The target is the adipocyte-type fatty acid binding protein of Taeniidae tapeworms, a member of a family that carries lipids in an internal cavity.

Target sequence: MEAFLGTWKMEKSEGLEDVMERLKVDMQLRKMATSLKPDLIISDLGDGKYSMRLDSPSIKSECSFKLGEKFKEMTPDKREVSSLITLENGVMKQEQVGEDITVHIERVVEGNELKATGRVDKAVCVLTFTKVA

The site takes in the target's helices, the neighbouring loops and the strands lining that cavity. The binder is a 120-residue nanobody, numbered sequentially along its chain rather than by an antibody scheme.

Starting binder: QVQLQESGGGLVQPGGSLRLSCAASGLSIGSVTMSWYRQAPGKERELVATTGPRGGRTQYADSVKGRFTISRDNAKNTVSLQMNSLKPEDTAVYYCNLSFYVFEIALEYWGQGTQVTVSS

All structures and binding outcomes here are computed, not measured. Each mutant is made from, and compared with, the best design so far, called the working design.

## Mutant 1: S99Y and A106H

Q: In the binder's CDR3 loop, Ser99 grazes target Pro76, Asp77 and Lys78, while Ala106 rests against target Ile59 and Pro76. Is S99Y with A106H a gain or a loss for binding?

A: A large predicted loss. No reliable bound arrangement emerges, so there are no new contacts to inspect. Rings in place of small side chains may crowd the loop, but neither mutation can be blamed alone.

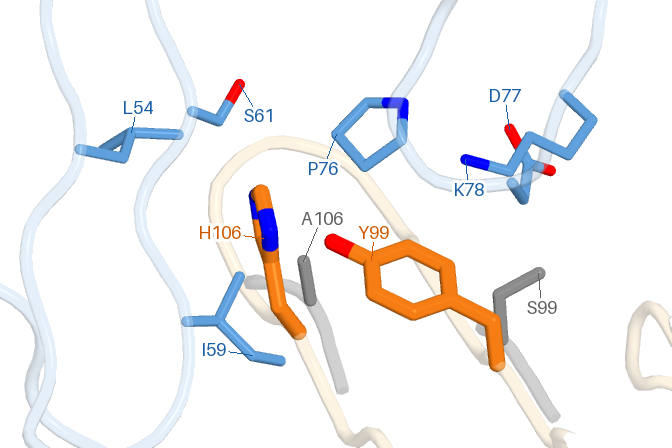
S99Y and A106H near target Ile59, Pro76, Asp77 and Lys78, with old side chains gray, new ones orange and target residues blue. Only one of the repeated predictions is pictured each time, with dashes for its possible hydrogen bonds; a bond that most other predictions lack is treated as absent in the text.

## Mutant 2: F100G

Q: Binder Phe100, in CDR3, lies against target Met20, Val25 and Leu29. Does F100G reduce affinity?

A: Yes, predicted affinity falls sharply, and the binder cannot be placed with confidence. Glycine probably leaves this hydrophobic patch uncovered and loosens the loop.

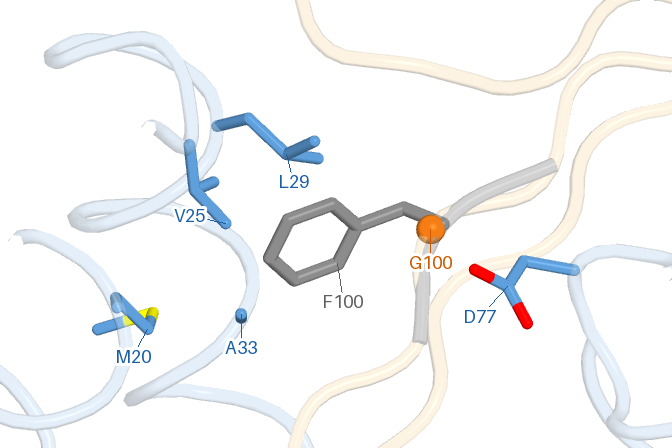
F100G beside target Met20, Val25 and Leu29.

## Mutant 3: F100Y and Y109F

Q: Binder Phe100 covers that same patch, and Tyr109, later in CDR3, touches target Met32. True or false: F100Y with Y109F changes binding very little.

A: False; modelled binding deteriorates. Phe109 keeps target Met32, but Tyr100 loses target Met20, and CDR1 loses hydrogen bonds to target Asp26 and Gln28. A hydroxyl may suit the oily patch poorly, though the mutations are not tested apart.

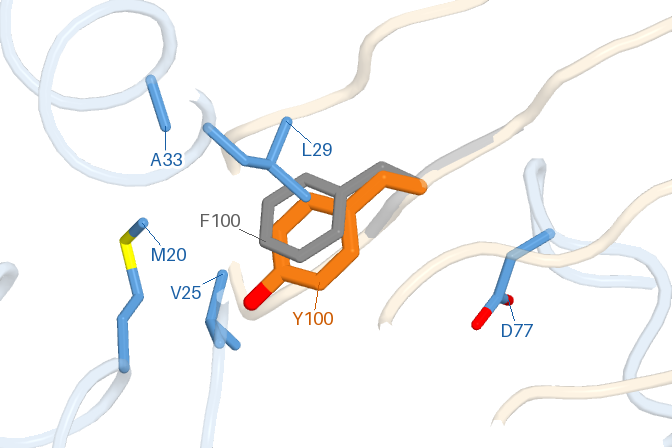
F100Y beside target Met20, Val25 and Leu29.

## Mutant 4: F103R and L107G

Q: In CDR3, Phe103 nestles among target Val19, Val103, Gly118, Arg119, Val120 and Cys125, and binder Leu107 meets target Leu36. True or false: with F103R and L107G, the binder no longer binds as well.

A: True, it is predicted to bind far less well, with no dependable placement. Burying a charge in a largely nonpolar pocket is probably costly, and losing the leucine may also contribute.

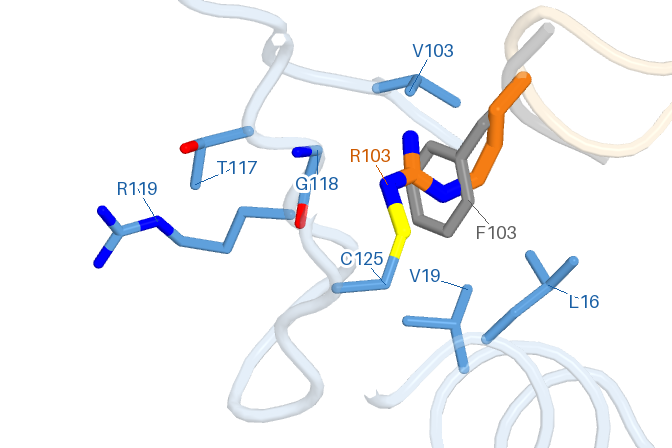
F103R among target Val19, Val103, Gly118 and Cys125.

## Mutant 5: V102D

Q: Binder Val102, in CDR3, contacts target Met20 and Leu23. Would you call V102D a gain or a loss?

A: A large loss, by the prediction. Asp102 only brushes target Met20, Leu23 and Val25, and binder Arg57 loses its salt bridge to target Asp100. Neighbours pick up contacts, but these hydrophobic surroundings probably cannot repay a carboxylate for shedding its water.

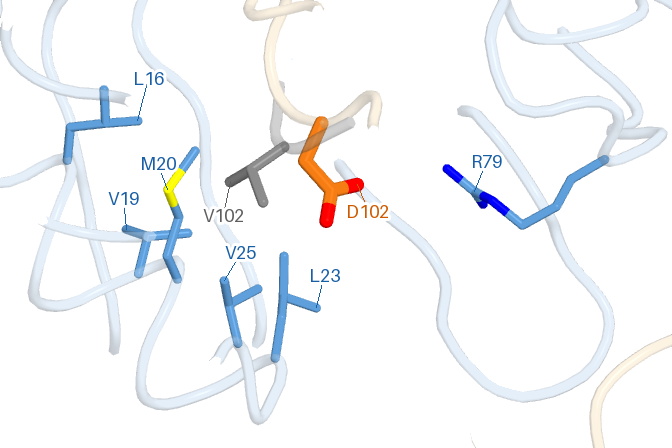
V102D near target Met20, Leu23 and Val25.

## Mutant 6: S99D

Q: Binder Ser99 sits just within reach of target Pro76, Asp77 and Lys78. Does S99D reduce affinity?

A: Yes, computed affinity decreases. Asp99 contacts target Asp77 and forms a salt bridge with target Lys78, but CDR1 loses hydrogen bonds to target Asp26 and Gln28. Those losses, or repulsion between the neighbouring aspartates, may outweigh the new bridge.

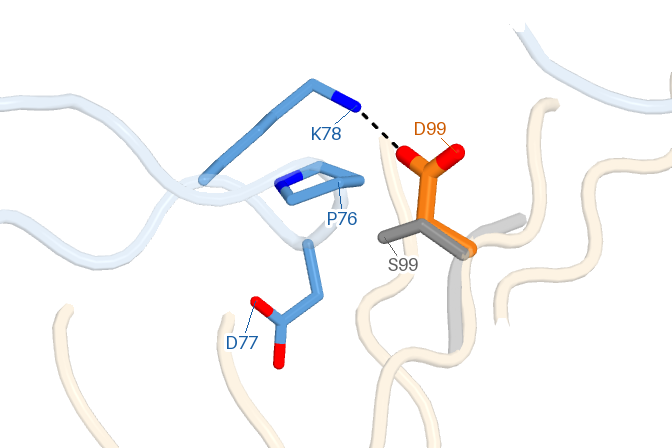
S99D beside target Pro76, Asp77 and Lys78.

## Mutant 7: A106D

Q: Binder Ala106 fits against target Ile59 and Pro76. True or false: A106D makes little difference to binding.

A: False; predicted binding weakens. Asp106 keeps target Pro76 but loses Ile59, suggesting that this spot suits a small nonpolar side chain.

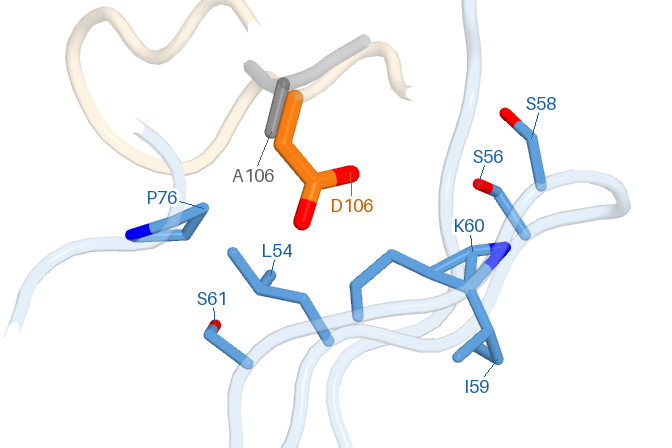
A106D near target Ile59 and Pro76.

## Mutant 8: S28G

Q: Binder Ser28, in CDR1, hydrogen-bonds to target Asp26. True or false: S28G binds less well than the working design.

A: False; it is expected to bind about as well, and is not adopted. Gly28 merely skims target Asp26 and Gln28. The lost bond may matter little because binder Ser31 also holds that aspartate.

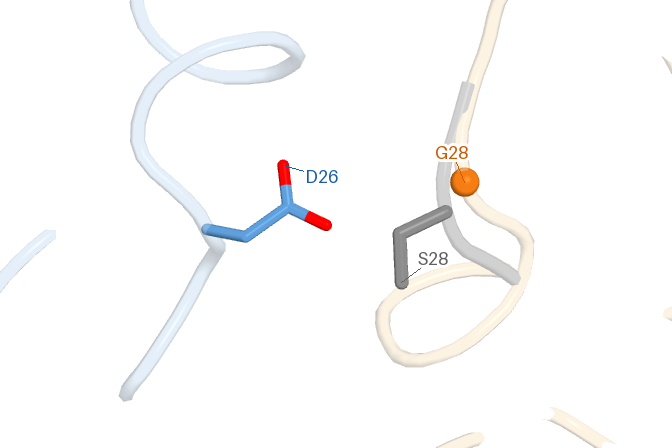
S28G beside target Asp26.

## Mutant 9: F103Y and E104R

Q: Binder Phe103 occupies the pocket around target Val19 and Val120, while its neighbour Glu104 touches target Leu127 and forms a salt bridge with target Arg107. Is F103Y with E104R a gain or a loss?

A: A large computed loss. Tyr103 stays in the pocket, hydrogen-bonding to the backbone of target Gly118 and Arg119. Arg104 reaches target Leu54 and Gln94 but lies close to target Arg107. Trading attraction for repulsion is the likelier cause, though it is not isolated.

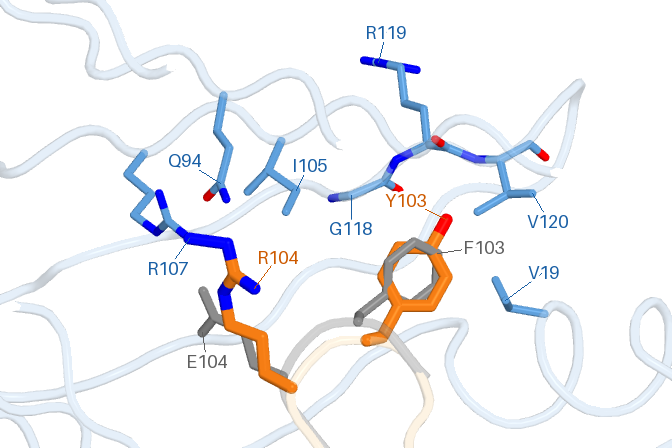
F103Y and E104R among target Gln94, Arg107, Gly118 and Arg119.

## Mutant 10: S35D and S99P

Q: Binder Ser35, in CDR1, lightly touches target Lys78, and binder Ser99 skims target Pro76 through Lys78. Do S35D and S99P together reduce affinity?

A: Yes, modelled affinity drops. Asp35 forms a salt bridge with target Lys78, and Pro99 meets target Asp77. As with S99D, CDR1 loses its hold on target Gln28, hinting that gains here shift the binder at a cost elsewhere.

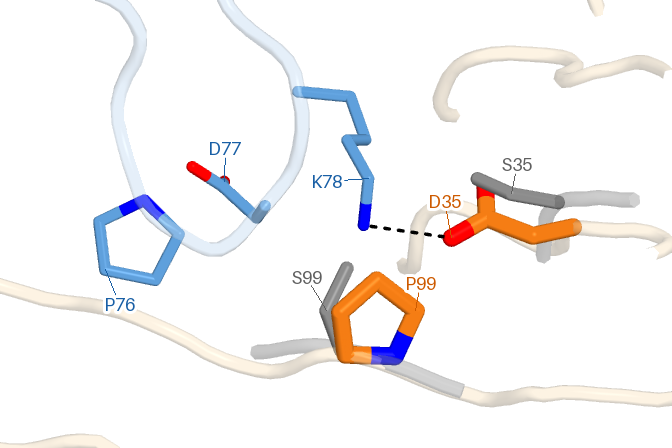
S35D and S99P near target Pro76, Asp77 and Lys78.

## Mutant 11: I105V

Q: Binder Ile105, in CDR3, contacts target Met10, Leu16, Ala33, Leu36 and Pro38. True or false: I105V changes binding very little.

A: True, as predicted here, so the starting binder remains the working design. Valine retains only target Ala33 and Leu36. The contacts do not explain why that costs so little.

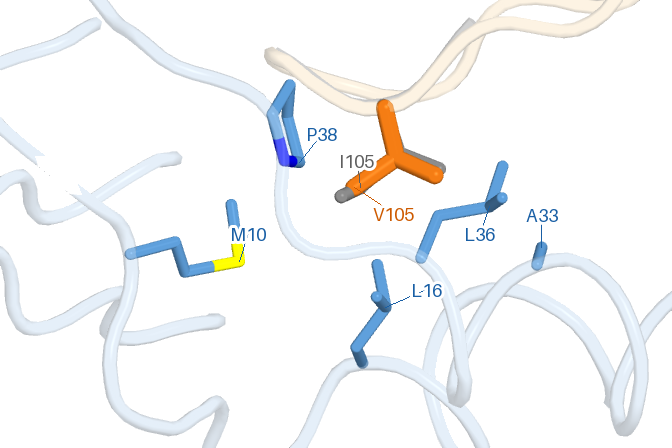
I105V among target Met10, Leu16, Ala33, Leu36 and Pro38.

## Mutant 12: G52L and F100W

Q: Binder Gly52, in CDR2, has no lasting target contact, while Phe100 covers target Met20, Val25 and Leu29. True or false: with G52L and F100W, the binder no longer binds as well.

A: False; it is predicted to bind better, and both mutations enter the working design. Leu52 reaches target Arg79, while Trp100 keeps the old patch and adds target Ala33. Binder Thr50 also meets target Lys78, and binder Arg54 hydrogen-bonds to the backbone of target Leu23. Fuller packing probably helps, but the credit cannot be divided.

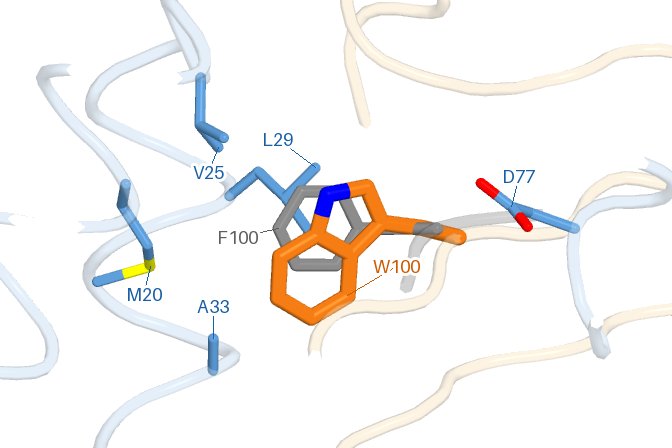
F100W beside target Met20, Val25, Leu29 and Ala33.

## Mutant 13: P53A

Q: Binder Pro53, in CDR2, makes no consistent contact with the target. Is P53A a gain or a loss?

A: Seemingly neither; the prediction is a wash, and proline stays. Ala53 also lacks a target partner, which probably explains the tolerance despite some shuffling of contacts elsewhere.

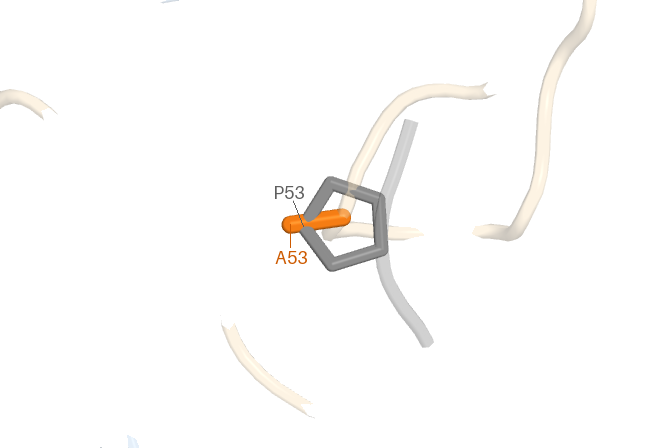
P53A, with no target residue close enough to draw.

## Mutant 14: V102I

Q: In the working design, binder Val102 now only grazes target Leu16, Val19 and Leu23. Does V102I reduce affinity?

A: No, predicted affinity increases, and the mutation is carried forward. Ile102 settles against target Leu23, while binder Tyr101 gains contact with target Leu54 and a hydrogen bond to target Gln96. The extra carbon plausibly fills a hydrophobic gap without the charge that aspartate brings.

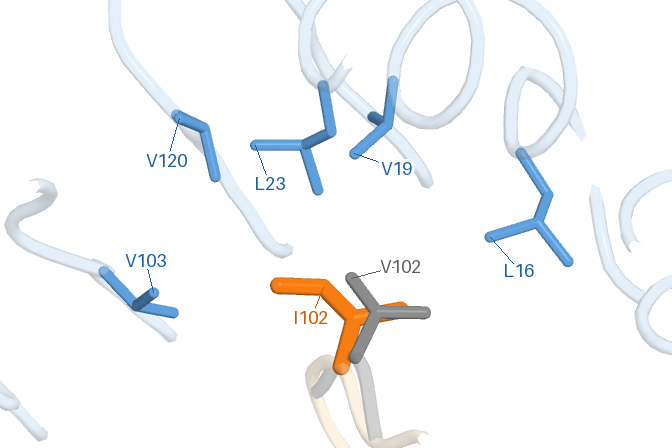
V102I near target Leu16, Val19 and Leu23.

## Mutant 15: L27Q

Q: Binder Leu27, in CDR1, leans on target Gln28, Leu29 and Met32. True or false: L27Q leaves binding much as it is.

A: True; computed binding holds steady, and leucine is retained. Gln27 touches target Asp26 and Leu29 and hydrogen-bonds to the aspartate's backbone. New polar contacts may offset the hydrophobic ones lost here and elsewhere.

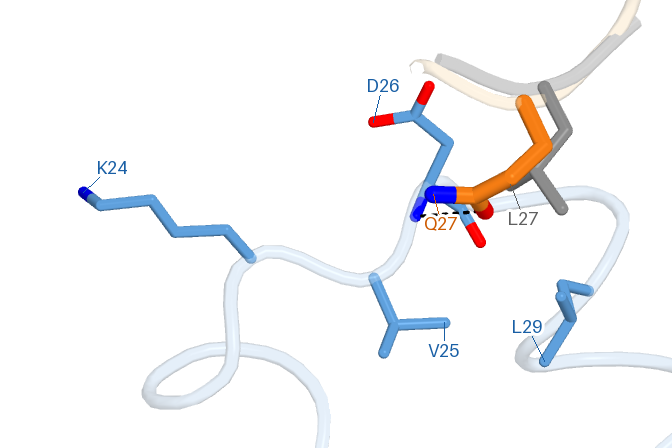
L27Q near target Asp26 and Leu29, with the old binder laid onto the new pose.

## Mutant 16: W100G

Q: Binder Trp100 spans target Met20, Val25, Leu29 and Ala33. True or false: W100G binds less well than the working design.

A: True, modelled binding is far weaker, so tryptophan stays. Gly100 scarcely reaches target Asp77, and binder Tyr101 loses target Leu54 and Gln96. Binder Ile102 shifts from target Leu23 to Met20 and Val25, but apparently cannot replace the missing ring.

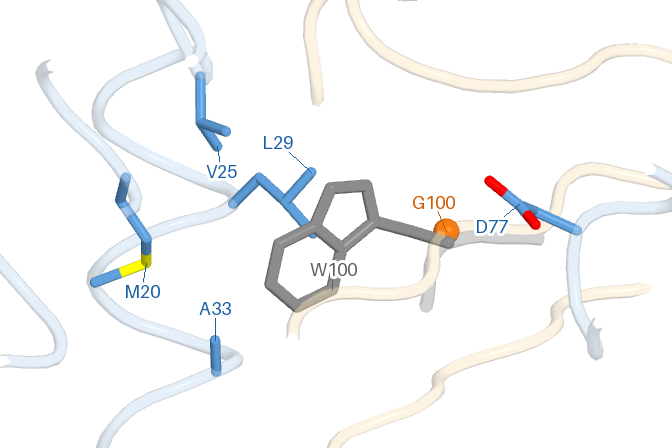
W100G beside target Met20, Val25, Leu29 and Ala33.

## What the predictions favor

The best design overall carries G52L, F100W and V102I. It is predicted to bind better than the start, with a confidently modelled interface.

Final binder: QVQLQESGGGLVQPGGSLRLSCAASGLSIGSVTMSWYRQAPGKERELVATTLPRGGRTQYADSVKGRFTISRDNAKNTVSLQMNSLKPEDTAVYYCNLSWYIFEIALEYWGQGTQVTVSS

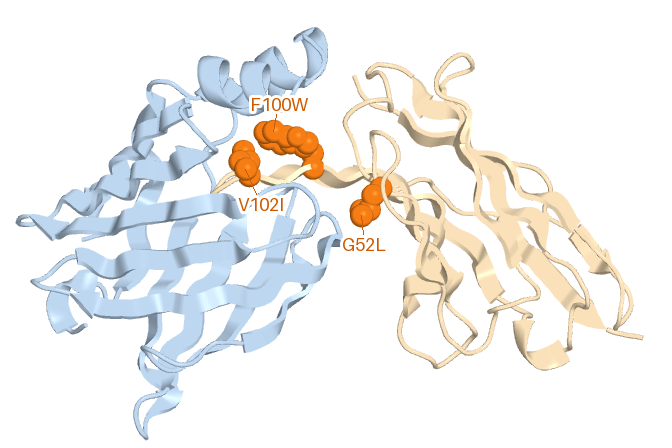
The final complex, with the target pale blue, the binder pale orange and the side chains changed by G52L, F100W and V102I as orange spheres.

The predictions favor an interface carried by a largely hydrophobic CDR3. Binder position 100 suits a large aromatic over target Met20, Val25 and Leu29, and position 102 a branched aliphatic against target Leu23. Position 106 does best as alanine beside target Ile59, while 105 accepts isoleucine or valine. Paired mutations give less direct support for binder Phe103 in its nonpolar pocket, Glu104 opposite target Arg107, and Leu52 against target Arg79.

Binder positions 27, 28 and 53 tolerate the changes tried, whereas no mutant replacing Ser99 matches the original. The predictions argue against glycine at 100, negative charge at 102 or 106 and, less certainly, positive charge at 103 or 104. They also disfavor extra salt bridges to target Lys78 that come at the expense of CDR1's contacts.